The target is ribonuclease VapC: MYLVDTNVFLEILLDQENADNAERFLRETPPSELAVSDFSVYSIGIILFKQKKHGVFREFVEDVLLRGGLSLLRLTPFDFESLVEASRKFHLDFDDAYQYTLARKYGLRIVSYDLDFDATDICRVTPLQAMR

The starting antibody Fv, its heavy chain (HC) and light chain (LC) each numbered sequentially, is: VH: QVQLTESGPGLVAPSQSLSITCTVSGFYFTFAAIHWVRQPPGKGLEWLVVIRSDGYESYNSALKSRLSISKDNSKSQVFLKMNSLQTDDTAMYYCARRKTMAYWGQGTTLTVSS VL: DIELTQSPATLSVTPGDSVSLSCRASQSVSKKLHWYQQKSHESPRLLIKYASTLQSGIPSRFSGSGSGTDFTLSINSVETEDFGMYFCQQNDDEPFTFGGGTKLEIK

Computed backbone of the complex, before any changes:
């Protein structure tokens, strides 16, 4: 089961270089094996609203969360000490520490283009690698 | 898999109007840009227009006065309309998906002839 | 409009040869230059995106290089299925434009 990092969705939503592999991964992986964090949803919202892409955000929510059926996961206040410790241990910023802590809590692998996860004990894969 | 299928009238008389449809099947149609590109027989490729998921439209400047594009998200369809057809509008018309155009339809032939 | 000039117009080779195709832009397109293959009676097929990134499913004998105005598509050890037309395309500035094409044909 995969936690899909923010940058994977942004590749698709902003039509970036890796959009094709990212979209293929999401299409070919059963929705029951995919999760997204609340943090990723909020980060995507901030980015798209800054670019005046409100319609794209609406379509993301409809296609991925409502119709797509990906699990929406979150940390609770009881998890934030683990987040702080992960940030210190692996030199992660808040964003990456949140995703790492969530993935550890739920026993998930991380799908991401962010190399910073390679400093952790979680095996990061790209969308292309996850499809192998 | 993402598939695109063009459909159109095939043969049209000069001065008439054209409407061609691109039907898109796939998981994330609304995330992607749809382009129209044409290719006259034995010639190169000419970009015509794009419509994006956010409603942005941009047209080939030489053809802008004759072109319009629209979409129906509920049907996963994009429509190209072209007015005042001339014989040199005879071409294969393709729709393609994404800015890098990773996905292409098989094309639909338009012949403009008396 | 950004003009893309492809050379040579035709390239005649024997299977197993290595070849390079050129695309020159009339102004800088940074790395926003993409390469397509088109065989007879087929739709274009994306080979290389952003000058040098190989598209998924494309054989590793294809490679791309360049930035700014001068770009090259290379095919290492041409195979019989590689014969056809090759187009470059820029998406740096609208209208997006294609080069005139290079025909790769059997000698």

All structures and binding effects described here are computed predictions, not measurements.

The first mutant combines HC Y28E, LC Y50E and LC T53K, and is predicted to compromise affinity for the target. In the starting design, HC Y28 in CDR-H1 rests against target L26 and D63. In CDR-L2, LC Y50 lies against target E17 and LC T53 hydrogen bonds to it. The mutant cannot be placed reliably on the target, so its contacts are unknown. Replacing two aromatic rings with carboxylates beside acidic residues plausibly trades packing for repulsion, although no single substitution can be blamed. The starting design remains the baseline.

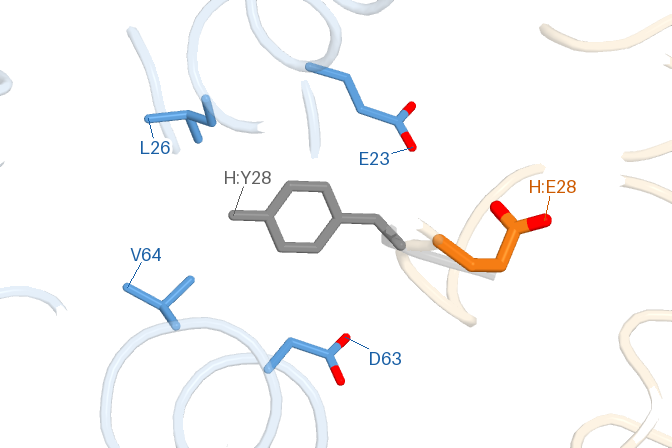
HC Y28E with target E23, L26, D63 and V64, showing the old side chain in gray, the new one in orange and target residues in blue. These views use one predicted model apiece and draw its polar contacts as dashes; only those that persist from model to model count as bonds in the text.

For the mutant carrying HC Y28N, HC Y103G and LC K49N, predicted affinity holds steady. HC N28 only grazes the target, and glycine removes the CDR-H3 ring that lay against target D20. The framework residue LC N49 preserves the lysine's hydrogen bond to the backbone of target E17. New contacts may offset the lost packing: HC A102 meets target D20, and the backbones of LC L54 and LC S56 hydrogen bond to target N21. The baseline is unchanged.

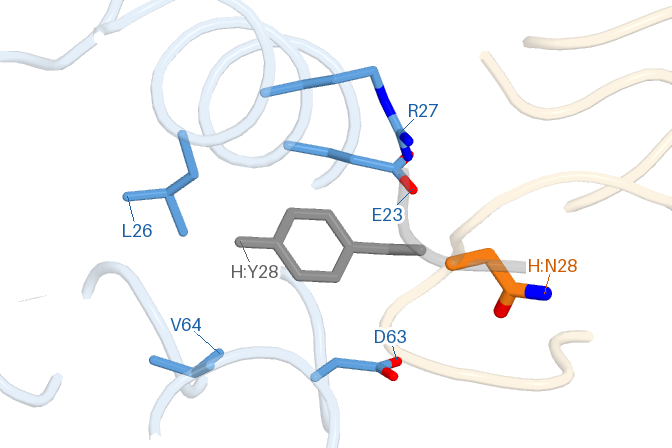
HC Y28N with target E23, L26, R27, D63 and V64.

Should HC Y28W be made alone, recognition of the target is expected to improve greatly. Where tyrosine touched target L26 and D63, tryptophan packs against D63, V64, G68 and L70 and hydrogen bonds to the D63 backbone. The indole offers a broader nonpolar face together with an NH donor, which probably suits this mixture of aliphatic side chains and accessible backbone. Nearby, HC T30 gains contact with target D63 and HC V2 with target R27, while HC R98 loses its packing against target A19. This mutant becomes the baseline.

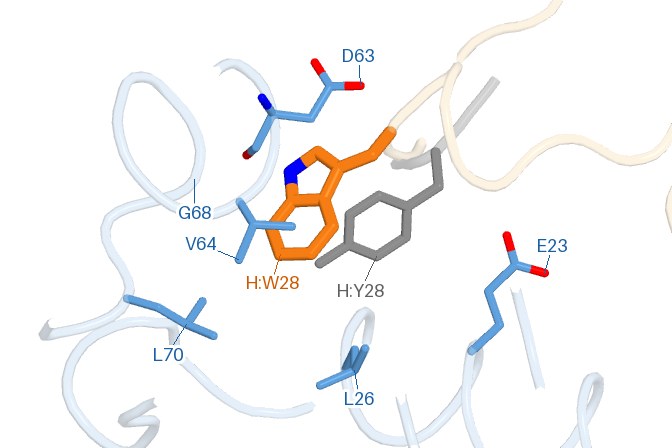
HC Y28W with target E23, L26, D63, V64, G68 and L70.

Together, HC F27L, HC G55L and HC T100V severely compromise predicted affinity. The HC F27 ring in CDR-H1 lies across target E23, L26 and R27, whereas leucine scarcely reaches E23. HC G55 in CDR-H2 and HC T100 in CDR-H3 lightly touch target K53 and D20, respectively, and their replacements make no lasting contact. The antibody also shifts, separating HC W28 from target G68 and HC T30 from target D63. Disturbed CDR-H1 packing may explain the loss, but any of the substitutions could contribute, and none is kept.

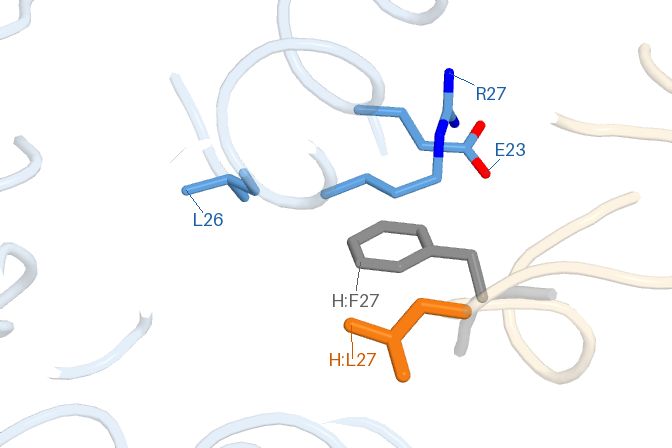
HC F27L with target E23, L26 and R27.

For the HC K99A mutant, computed affinity declines sharply. In the baseline, this CDR-H3 lysine lies against D15 in a target loop and hydrogen bonds to its backbone. With alanine, no dependable model of the complex emerges. A methyl group has neither the reach nor the donor group of lysine, and the loss of positive charge probably also matters on so acidic a surface. The baseline keeps HC K99.

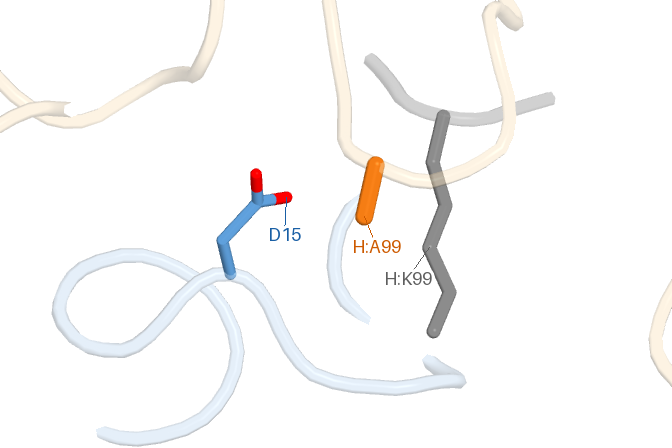
HC K99A with target D15.

Should HC A33H, HC K99Y and LC S56D be made, recognition is predicted to deteriorate markedly. Beforehand, HC A33 just reaches target D15, HC K99 engages that same residue, and LC S56 brushes target R24. The mutant's binding position is uncertain. Removing the lysine's charge again is a plausible cause, as is crowding around target D15 by two new rings, but these effects cannot be separated. The baseline stands.

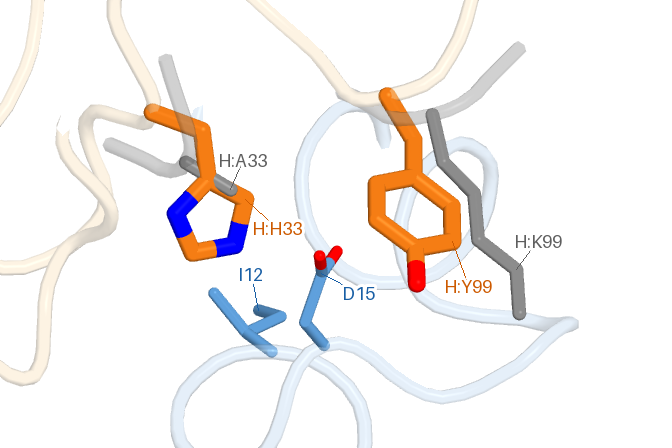
HC K99Y and HC A33H with target I12 and D15.

The combination of HC G55A, HC R98V and LC Y50S is predicted to compromise affinity heavily. In the baseline, HC R98 in CDR-H3 forms salt bridges with target D15 and E23 and hydrogen bonds to the backbone of target I12. A short, nonpolar valine side chain can do none of this. Serine also removes the LC ring beside target E17, while alanine adds a methyl group near target K53. The arginine is a likely source of the loss, though it is not changed alone and the mutant yields no trustworthy bound structure. These substitutions are discarded.

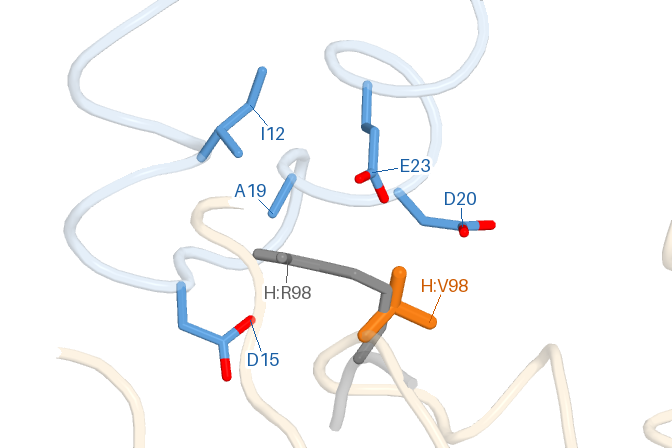
HC R98V, superimposed on the baseline's binding position, with target I12, D15, A19, D20 and E23.

For the mutant with HC T30K, HC R97Y and HC A102S, predicted affinity improves. HC T30 packs against target E59, F60 and D63 and bonds to D63 through its backbone; lysine instead forms salt bridges with E59 and D63, which lie about one helical turn apart. In CDR-H3, HC Y97 replaces the arginine's salt bridge to target E23 with a hydrogen bond and packing. HC S102 hydrogen bonds to target D20, where alanine had no stable contact.

The antibody shifts as well. HC F27 moves from target E23 and L26 to D63 and V64, HC W28 reaches target I12, and HC V2 leaves target R27. Better pairing with the target's carboxylates may underlie the gain, but the credit belongs to the set. All three substitutions enter the baseline.

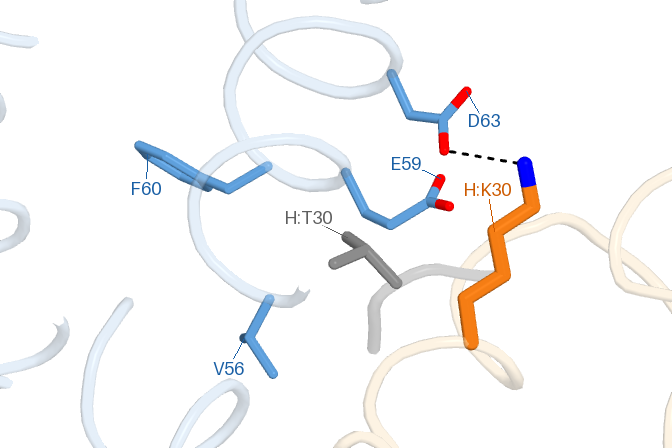
HC T30K with target V56, E59, F60 and D63.

Should HC A33L be made, modelled recognition will deteriorate steeply. Leucine, like alanine, makes only glancing contact with target D15, so the added bulk in CDR-H1 gains nothing. Meanwhile, HC K99 loses its hydrogen bond and packing with target D15, and HC D54 loses its salt bridge to target K53. The larger side chain appears to act indirectly, by unsettling the neighboring loops. Alanine is retained.

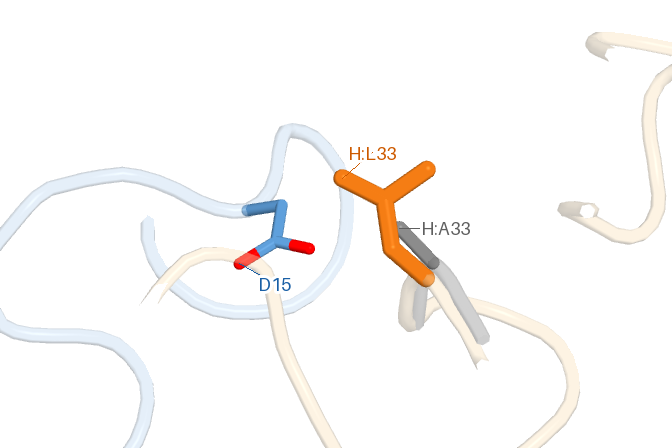
HC A33L with target D15.

The HC W28F substitution is predicted to spare affinity for the target. Phenylalanine keeps the packing against target I12, E23 and L26 but gives up R27 and V64. Elsewhere, HC F31 gains contact with target I12, HC K30 packs against target E59, and the HC A33 backbone bonds to target D15. These gains may balance the loss of the HC R98 salt bridge to target D20 and of the HC K99 contacts with target D15. A smaller aromatic ring thus seems adequate here, but it offers no advantage and tryptophan stays.

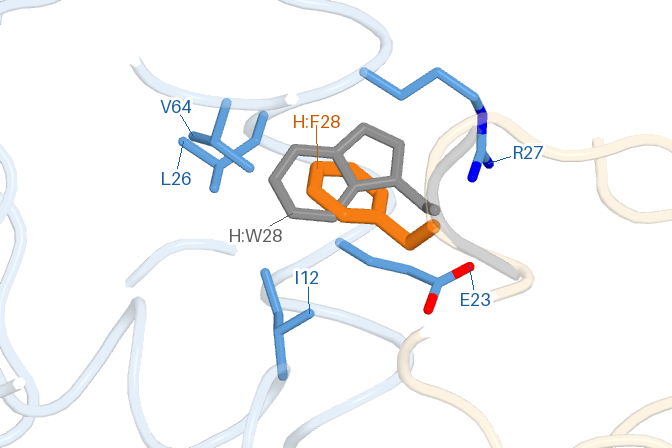
HC W28F with target I12, E23, L26, R27 and V64.

For the mutant bearing HC F27N, HC A32V and HC T100S, computed affinity improves. The contacts do not readily explain why. Asparagine gives up the phenylalanine's packing against target D63 and V64, HC V32 gains only a faint touch on target E23, and HC S100 is as marginal at target D20 as threonine was. HC F31 exchanges target V56 for D63, and the salt bridges from HC D54 to target K53 and from HC R98 to target D15 disappear. The three substitutions join the baseline with their individual contributions unresolved.

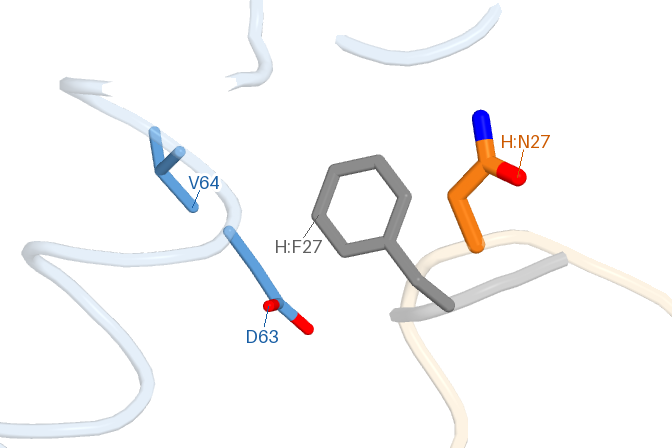
HC F27N with target D63 and V64.

Should HC Y103D be made, recognition is expected to deteriorate. Tyrosine only skims target D20, and aspartate makes no persistent contact. Among several rearrangements, HC R98 loses its salt bridge to target D20, although LC Q55 gains a hydrogen bond to it. Because glycine was tolerated here in an earlier combination, added negative charge near target D20 is a likelier cause than loss of the ring. The baseline keeps tyrosine.

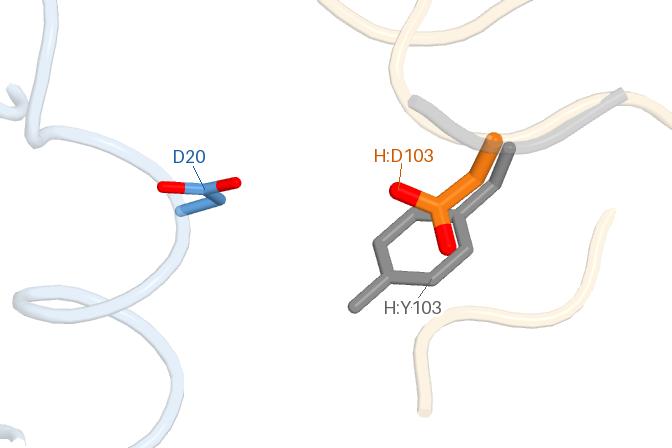
HC Y103D with target D20.

Combining HC Y56S, LC Q55E and LC D92E spares predicted affinity. Neither HC position 56 in CDR-H2 nor LC position 92 in CDR-L3 holds a contact with the target, before or after. LC Q55 is likewise unengaged, but glutamate brings a negative charge close to target D20, while HC R52 ceases to sit near the similarly charged target K53. One repulsion may simply replace another. The baseline does not change.

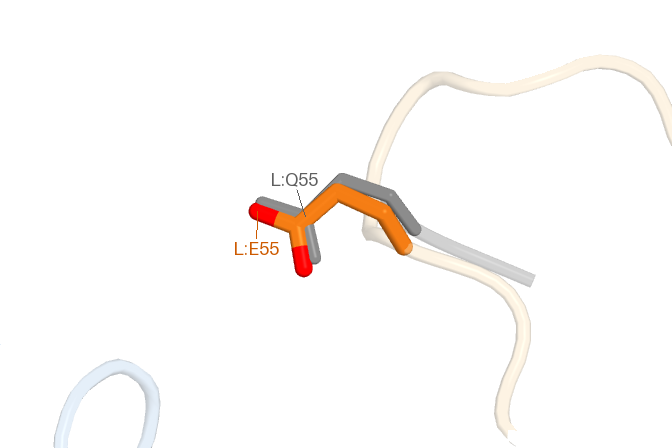
LC Q55E, with no target residue near enough to be drawn.

For the LC D92E mutant alone, modelled affinity holds steady. The substitution lengthens the side chain by a methylene group and preserves its charge. Neither residue engages the target consistently, which fits the neutral result, and the substitution is not adopted.

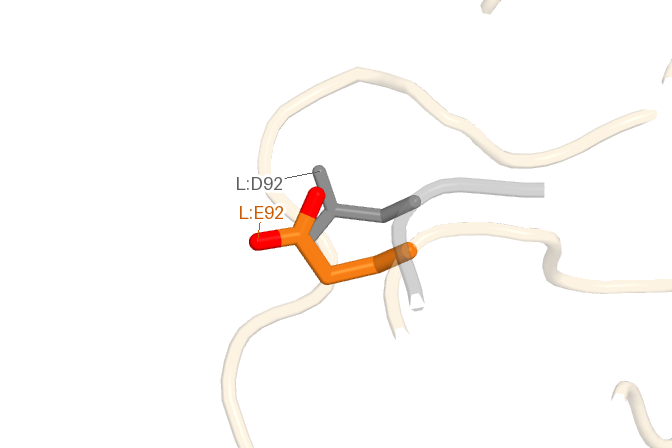
LC D92E, with no target residue near enough to be drawn.

The best design carries HC F27N, Y28W, T30K, A32V, R97Y, T100S and A102S with an unchanged LC. Its interface is modelled with confidence, and it is predicted to bind far better than the starting design.

Its sequence is: VH: QVQLTESGPGLVAPSQSLSITCTVSGNWFKFVAIHWVRQPPGKGLEWLVVIRSDGYESYNSALKSRLSISKDNSKSQVFLKMNSLQTDDTAMYYCAYRKSMSYWGQGTTLTVSS VL: DIELTQSPATLSVTPGDSVSLSCRASQSVSKKLHWYQQKSHESPRLLIKYASTLQSGIPSRFSGSGSGTDFTLSINSVETEDFGMYFCQQNDDEPFTFGGGTKLEIK

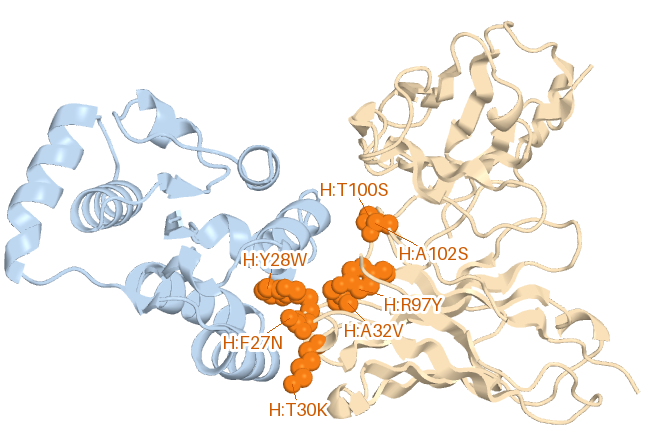
The final complex, with the target in pale blue, the antibody in pale orange and side chains that differ from the start as orange spheres.

The predictions favor an interface carried by CDR-H1 and CDR-H3. In CDR-H1, they favor tryptophan at HC position 28, against target I12, E23, L26 and V64, with phenylalanine serving about as well. HC F31 adds aromatic packing around target L13, F60 and V64, and HC K30 supplies positive charge beside target E59 and D63. In CDR-H3, they favor long basic side chains, with HC R98 pairing with target D20 and E23 and HC K99 beside target D15. Hydroxyl-bearing HC Y97 and HC S102 hydrogen bond to target E23 and D20, although their benefit is seen only together with HC K30. The LC plays a smaller part, through LC Y50 against target E17.

The predictions disfavor trimming HC K99 to alanine, enlarging HC A33 to leucine and placing aspartate at HC position 103. Less certainly, since the evidence comes from combined substitutions, they also argue against removing HC R98 or putting acidic side chains at HC position 28 and LC position 50.